# An antibody Fv against an *Aspergillus* cyanovirin-N domain-containing protein: mutations at the interface

The target is a cyanovirin-N domain-containing protein from *Aspergillus*; the sequence shown may be a single domain of it.

Target sequence: MSFQNSACNIYLDSDPGDTDRKTSLQATCNNDQGTGMTSQIKLDEALGNQDGRFSWNGQNFSNTARNVRLGMEGQREPVLHAELQDNSGEYRESEARLGEHVGNIDGQLRWNS

Starting antibody Fv, heavy chain (HC) then light chain (LC), each numbered sequentially from its own first residue: VH: QVQLQQSGAELAKPGASVNLSCKASGYTFTDATIHWVKQRPGQGLEWIGYIDPDNGYTSYNQQFKDKATLTADKSSSTAYMQLSRLTYEDSSVYYCARRNMRRRRSDPLSVVWGTGTTVTVSS VL: DVLMTQIPLSLPVSLGDQASISCRSSQNLLDSYGDNRLEWYLQKPGQSPKLLIYKASNRASGVPDRFSGSGSGTDFTLKISRVEAEDLGVYYCFQTGSSPLTFGSGTKLEIK

The predicted pose of the binder on its target:
Amino acid sequence: MSFQNSACNIYLDSDPGDTDRKTSLQATCNNDQGTGMTSQIKLDEALGNQDGRFSWNGQNFSNTARNVRLGMEGQREPVLHAELQDNSGEYRESEARLGEHVGNIDGQLRWNS
Amino acid sequence: QVQLQQSGAELAKPGASVNLSCKASGYTFTDATIHWVKQRPGQGLEWIGYIDPDNGYTSYNQQFKDKATLTADKSSSTAYMQLSRLTYEDSSVYYCARRNMRRRRSDPLSVVWGTGTTVTVSS
Amino acid sequence: DVLMTQIPLSLPVSLGDQASISCRSSQNLLDSYGDNRLEWYLQKPGQSPKLLIYKASNRASGVPDRFSGSGSGTDFTLKISRVEAEDLGVYYCFQTGSSPLTFGSGTKLEIK
């Protein structure tokens, strides 16, 4: 369920080009045998922008985002932060808790639903 | 002082295209969005869409998706709207408007409108 | 699309009168941040529109305090405490809560 409990080296790999803006989450995830496996998941596949807020039923949030960064709340809760454009084009600060939606299955980052 | 200077009146035939310009000054062009609005003679205001000049992102009113194309040129601080396949229904005044990109919920909104461009479609 | 209904469509006044213009949206404009996504604009004859009020009740820079906005959700009001000649023109409400962004039909403030 919550991938951060069995992973380390958690970071974002975001190098959006002018036409193909993408944000990926990378981590070293323990597989079922305890071996650390490097894994990546493309956050834009399941995370969108709805009126300046992250939407888990969407996609391509990076196209209307800026200042995208990963923070850790408490001991190990990974929180995605960004400024997202609302329907009028104004940027709104927004956050998404990644551990609620991303898990580790046998060393691979996977969506929980 | 924020100003938007729009291009001069356009006379076009049905089926043609026109390209309207909106030259911005008095602020950093990529720090605000440019919205476009239509006003038919003696009528109200219709929102067409906006462009974010920083990343080129566009949002369109679906009614205008096949009619209007929004672009921006950072080097000239100019936003453009191309109107295609003109009909008599496209005869209107077209405004550009700059909306500041507020960073905090409490920051004041500032909207500056251009002078308007009249497009007349006549055979 | 969010329908913005303004009442009245025409409002004849004498100078010095109080004026009140109503705007109703077909959808709730109070967003998840607690902001009403409603603006008021004035278009004077022969001019471009100008912002008067944003977030339903906040006056834009340079707008006289005789202008006030109120309301929340779906029902909004613009009031002018004492109408001056420079206030004449067409008033539009405008919603930014849902795409496409939509204007009301307008209220023409004119001399009796």

The structures and the effects on binding described here all come from computer models, and none has yet been checked at the bench.

## 1. LC Asp31Ser

The first mutation replaced LC Asp31, in CDR-L1, with serine. In the starting design, which was the current lead at this point, the aspartate formed a salt bridge with Arg92 of the target.

According to the prediction, Asp31Ser made the binder much worse at holding the target, so the starting design remained the current lead. The model gave no reliable placement for the mutant, so its new contacts cannot be described. The likely reason is the lost charge: serine is neutral and cannot form a salt bridge with a target arginine.

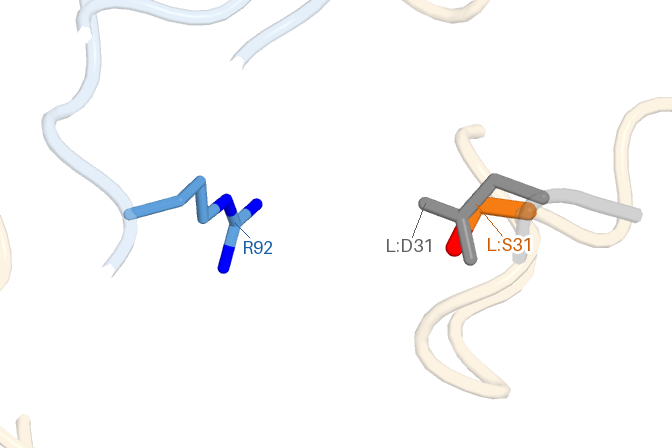
Close-up of LC Asp31Ser with target residue Arg92; the old side chain is gray, the new one orange and the target blue. Only one of the repeated predictions is pictured each time, with dashes for its possible hydrogen bonds; some don't hold up in repeat predictions, and the text doesn't count them.

## 2. LC Arg37Gln

LC Arg37 also sits in CDR-L1. In the current lead it formed salt bridges with Asp51 and Asp86 of the target and lay against Asp86, although it was also close to the like-charged target Arg92. The mutation put glutamine there.

In this model, Arg37Gln appeared to leave the binder far worse at binding the target, and the mutant was dropped. Again there was no trustworthy pose from which to read contacts. Glutamine is polar but uncharged, so the probable cause is the loss of a positive charge facing two target aspartates.

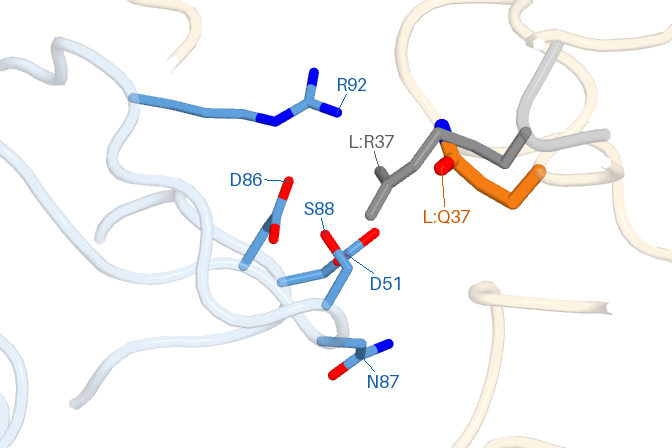
Close-up of LC Arg37Gln with target residues Asp51, Asp86, Asn87, Ser88 and Arg92.

## 3. LC Gly97Pro

LC Gly97, in CDR-L3, has no side chain to offer. Its contribution in the current lead was a hydrogen bond from its own backbone to target Asn87. The mutation replaced it with proline.

What Gly97Pro did, basically, was boost predicted binding, and the mutant became the current lead. The backbone hydrogen bond to Asn87 was still there. Elsewhere, the backbone of HC Arg102 gained a hydrogen bond to target Glu90, and LC Ser99 came into contact with Asn87. Proline is much more rigid than glycine, so it may have helped hold the loop in a shape suited to binding.

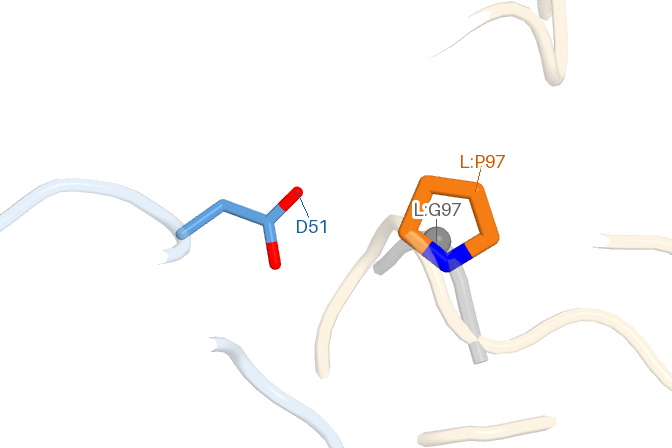
Close-up of LC Gly97Pro with target residue Asp51.

## 4. LC Arg37Lys

This mutation returned to LC Arg37, still engaged with target Asp51 and Asp86 and still near Arg92, and replaced it with lysine, which keeps the positive charge.

With Arg37Lys in place, the target was predicted to be engaged less well than by the current lead, which therefore stayed as it was. Lysine kept both salt bridges, and the proximity to Arg92, but no longer lay against Asp86; LC Ser99 also lost its contact with Asn87. Charge alone therefore seems not to be enough here, and arginine's larger, flatter end group probably suits the site better.

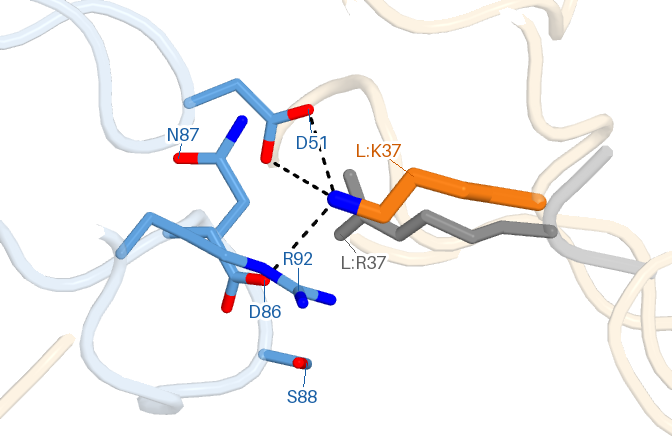
Close-up of LC Arg37Lys with target residues Asp51, Asp86, Asn87, Ser88 and Arg92.

## 5. HC Asp52Gln

HC Asp52 lies in CDR-H2. In the current lead it made a hydrogen bond to target Gln85. The mutation to glutamine removed the negative charge and lengthened the side chain.

Swap in Asp52Gln and the binder ended up, by prediction, a weaker one; the mutant was not carried forward. Gln52 still rested against Gln85 but no longer hydrogen-bonded to it, and the HC Arg102 backbone lost its hydrogen bond to Glu90. The longer side chain may simply have fitted less well in the space aspartate had occupied.

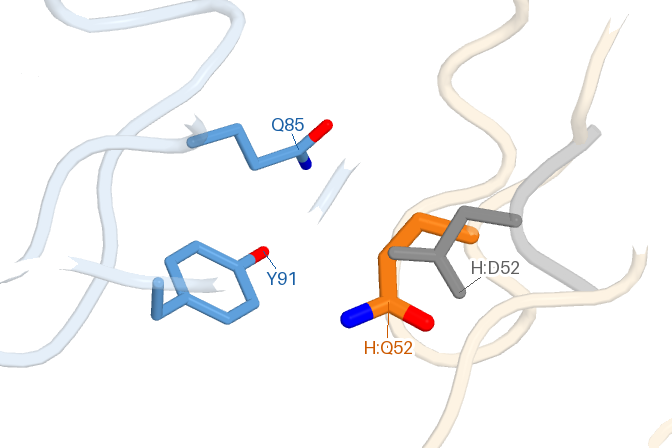
Close-up of HC Asp52Gln with target residues Gln85 and Tyr91.

## 6. HC Thr33Asp

HC Thr33, in CDR-H1, is a small, uncharged residue that sat against target Gly89 in the current lead. The mutation made it aspartate.

Predicted binding strength for the Thr33Asp variant seemed far lower than for the current lead, which was kept. No dependable pose came out of the model, so the new contacts are unknown. One plausible reason is charge: Gly89 is followed directly by Glu90, and a new negative charge would be poorly placed near an acidic residue.

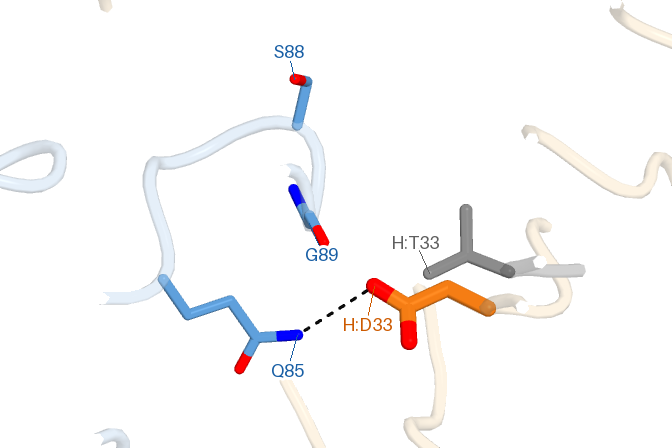
Close-up of HC Thr33Asp with target residues Gln85, Ser88 and Gly89.

## 7. HC Arg99Asp

HC Arg99 belongs to CDR-H3. It formed a salt bridge with target Glu90 in the starting design, but in the current lead it made only marginal contact with Ser88. The mutation to aspartate reversed its charge.

According to the prediction, Arg99Asp made the binder much worse at holding the target, and the lead did not change. The mutant's pose was too uncertain to interpret. The slight contact with Ser88 does not account for so large a loss, but putting a negative charge where a positive one had stood, in the neighborhood of Glu90, could.

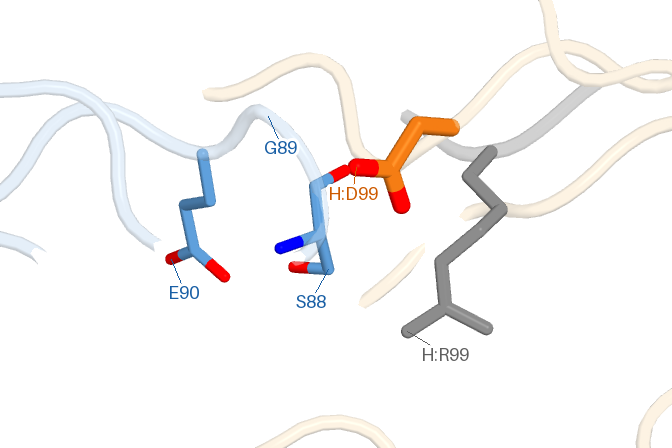
Close-up of HC Arg99Asp with target residues Ser88, Gly89 and Glu90.

## 8. LC Pro97Tyr

The next mutation went back to CDR-L3, replacing the proline now at LC 97 with tyrosine. In the current lead, the backbone of Pro97 hydrogen-bonded to target Asn87.

In this model, Pro97Tyr appeared to leave the binder worse at binding the target, so Pro97 was retained. The backbone hydrogen bond survived, and HC Tyr50 gained both a hydrogen bond and side-chain contact with Gln85. Against that, the HC Arg102 backbone lost its bond to Glu90, LC Arg37 drew away from Asp86, and LC Ser99 drew away from Asn87. Tyrosine is bulky, and its size may have disturbed these neighbors.

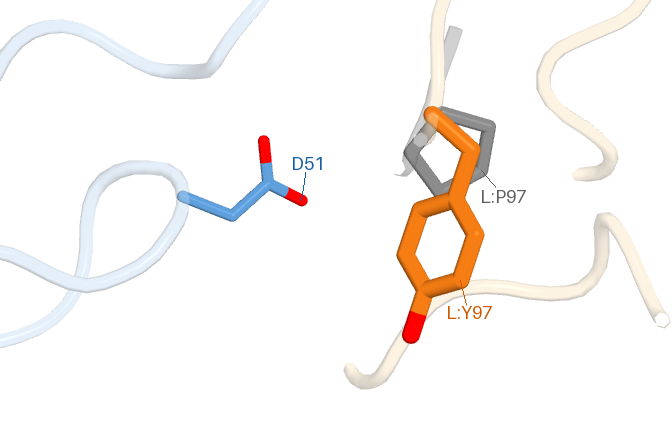
Close-up of LC Pro97Tyr with target residue Asp51.

## 9. LC Tyr33Phe

LC Tyr33, in CDR-L1, hydrogen-bonded through its side chain to the backbone of target Gly52 and lay against Arg53 and Arg92. Mutation to phenylalanine removed only the hydroxyl group.

What Tyr33Phe did, basically, was boost predicted binding, and it was carried forward alongside Pro97. The ring now touched Gly52, Arg53 and Arg92, without the hydrogen bond. Three other contacts disappeared: HC Asn55 with Tyr91, the HC Arg102 backbone with Glu90, and LC Ser99 with Asn87. The contact list alone does not explain the gain. It may be that an aromatic ring is what matters here and that the polar hydroxyl was costly to bury.

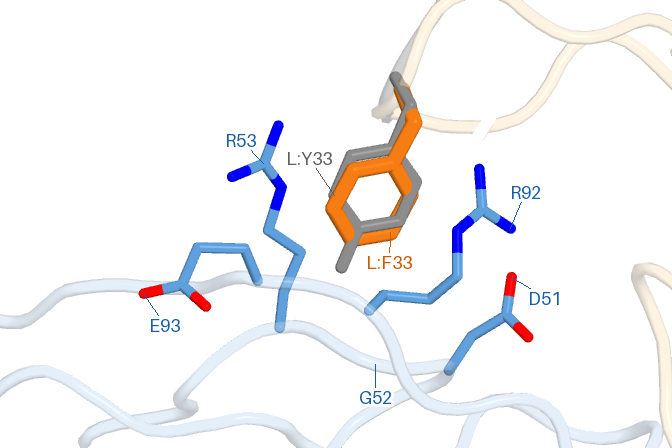
Close-up of LC Tyr33Phe with target residues Asp51, Gly52, Arg53, Arg92 and Glu93.

## 10. LC Thr96Met

LC Thr96, in CDR-L3, sat against target Ser88 in the current lead. The mutation to methionine gave it a longer, more hydrophobic side chain.

With Thr96Met in place, the target was predicted to be engaged less well than by the current lead, and threonine stayed. Met96 touched the same serine, so the contacts do not show why. A large, flexible, greasy side chain may be a poor match for a small polar residue.

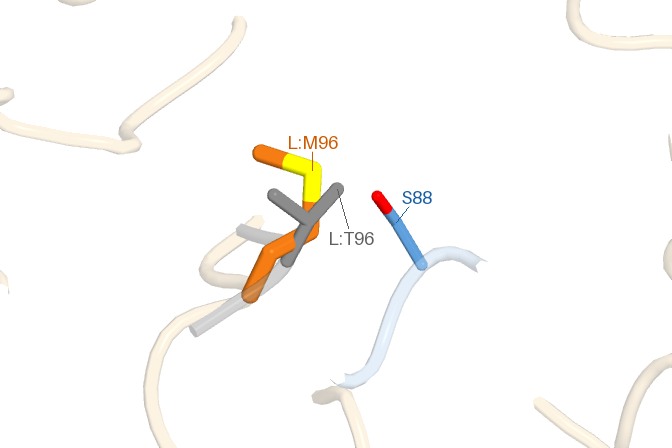
Close-up of LC Thr96Met with target residue Ser88.

## 11. LC Leu101Trp

LC Leu101, also in CDR-L3, rested against target Asn87 and Ser88. The mutation replaced it with tryptophan, the largest of the side chains.

Swap in Leu101Trp and the binder ended up, by prediction, a far weaker one; Leu101 was kept. The model could not place this mutant with confidence, so no new contacts can be given. Tryptophan was probably too big for the space leucine had filled.

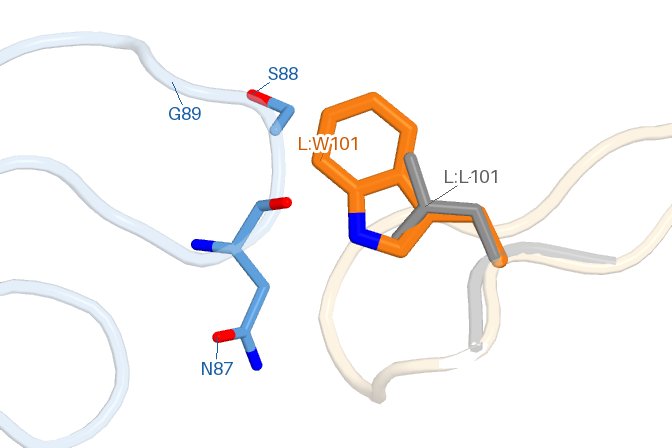
Close-up of LC Leu101Trp, laid onto the earlier design's pose, with target residues Asn87, Ser88 and Gly89.

## 12. LC Ser99Tyr

LC Ser99, another CDR-L3 residue, only grazed target Asn87 in the current lead. The mutation introduced a large aromatic side chain.

Predicted binding strength for the Ser99Tyr variant seemed about level with the current lead, which was left unchanged. Tyr99 also did no more than graze Asn87. With so little contact before or after, a neutral result is unsurprising.

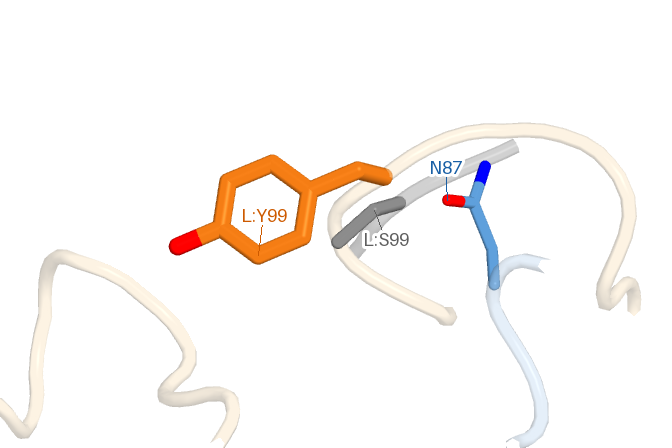
Close-up of LC Ser99Tyr with target residue Asn87.

## 13. HC Asp52Asn

This mutation revisited HC Asp52, which still hydrogen-bonded to target Gln85, and changed it to asparagine: nearly the same size, but without the charge.

According to the prediction, Asp52Asn made the binder better at holding the target, and it joined Pro97 and Phe33 in the current lead. Asn52 hydrogen-bonded to both Gln85 and Tyr91 and lay against Gln85. Nearby, HC Asn55 gained a hydrogen bond to Gln85, and LC Ser99 regained its contact with Asn87. A short, neutral amide seems to suit these polar partners, whereas the longer glutamine had lost the hydrogen bond.

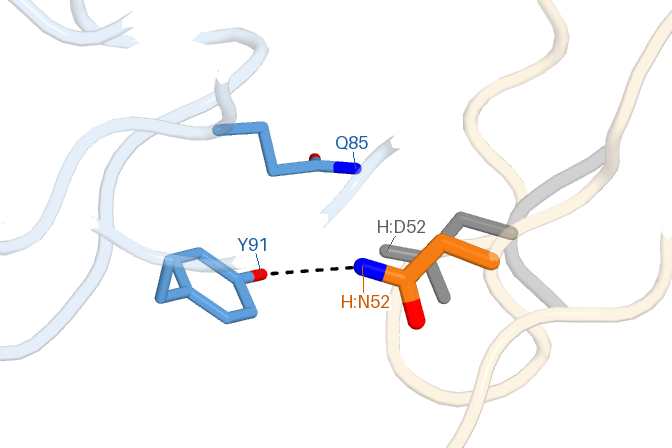
Close-up of HC Asp52Asn with target residues Gln85 and Tyr91.

## 14. LC Pro97Glu

LC Pro97, its backbone still hydrogen-bonded to target Asn87, was mutated to glutamate.

In this model, Pro97Glu appeared to leave the binder far worse at binding the target, and the mutant was set aside. The backbone bond persisted, and there were gains elsewhere: HC Asn55 reached Arg21 and the backbone of Asn63, and LC Ser32 lay against Arg53. HC Arg102 lost its side-chain contact with Glu90, however, and LC Ser99 its contact with Asn87. Glu97 itself came close to target Asp51, and repulsion between the two negative charges is the likeliest problem.

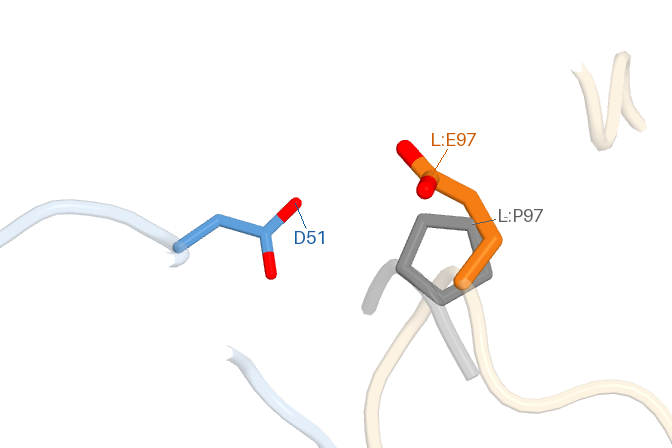
Close-up of LC Pro97Glu with target residue Asp51.

## 15. LC Ser99Lys

LC Ser99, now resting against target Asn87, was mutated to lysine, adding length and a positive charge.

What Ser99Lys did, basically, was leave predicted binding about as it was, so serine was retained. Lys99 made only glancing contact with Asn87. The position seems tolerant, perhaps because it contributes little.

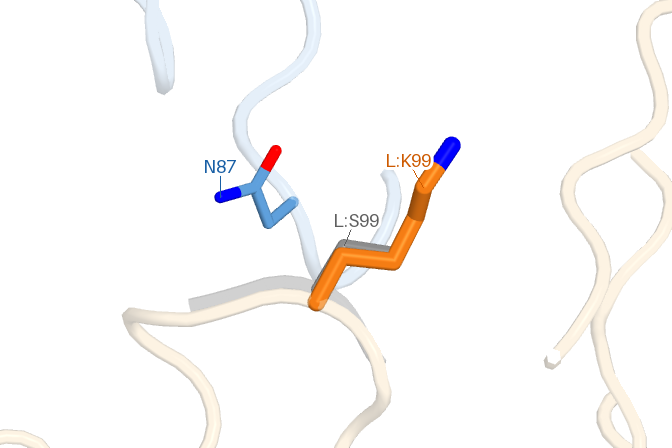
Close-up of LC Ser99Lys with target residue Asn87.

## The final design

The best design overall was the lead carrying LC Gly97Pro, LC Tyr33Phe and HC Asp52Asn, predicted to bind far better than the starting antibody.

Final design, heavy chain then light chain: VH: QVQLQQSGAELAKPGASVNLSCKASGYTFTDATIHWVKQRPGQGLEWIGYINPDNGYTSYNQQFKDKATLTADKSSSTAYMQLSRLTYEDSSVYYCARRNMRRRRSDPLSVVWGTGTTVTVSS VL: DVLMTQIPLSLPVSLGDQASISCRSSQNLLDSFGDNRLEWYLQKPGQSPKLLIYKASNRASGVPDRFSGSGSGTDFTLKISRVEAEDLGVYYCFQTPSSPLTFGSGTKLEIK

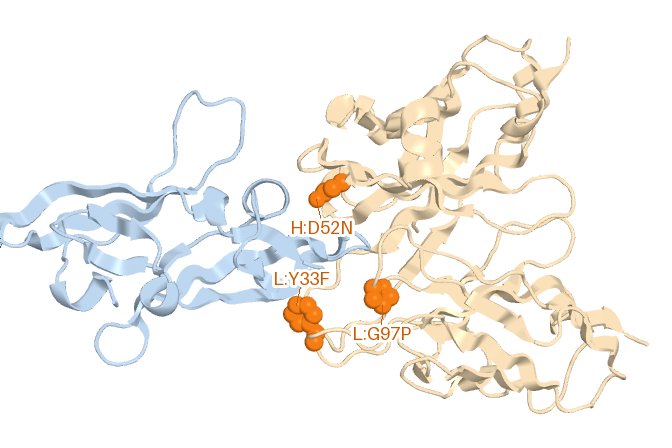
The whole final complex, with the target in pale blue, the binder in pale orange and the side chains that differ from the start as orange spheres.

## What this target wants from a binder

The predictions favor matching the target's charges closely. LC 31 should be acidic, to face Arg92, and LC 37 should be arginine, to face Asp51 and Asp86: lysine was worse there and glutamine much worse. HC 99 should not be made acidic, and neither should HC 33, where a small neutral residue is the safer choice close to Glu90.

At LC 33 they favor an aromatic ring without a hydroxyl, lying against Gly52, Arg53 and Arg92. At HC 52 they favor a short, neutral amide that can hydrogen-bond to Gln85 and Tyr91; asparagine fitted that description and glutamine did not.

In CDR-L3, proline is the preferred residue at LC 97. The backbone bond to Asn87 was present with all four residues modelled there, so it cannot explain the differences between them; bulk and, above all, negative charge are what to avoid. Threonine at LC 96 and leucine at LC 101 are best left alone, since larger replacements were predicted to weaken binding. LC 99 offers the most freedom, with serine, tyrosine and lysine all roughly equivalent. Several of these lessons rest on a single mutation, so they are starting points for testing, not rules.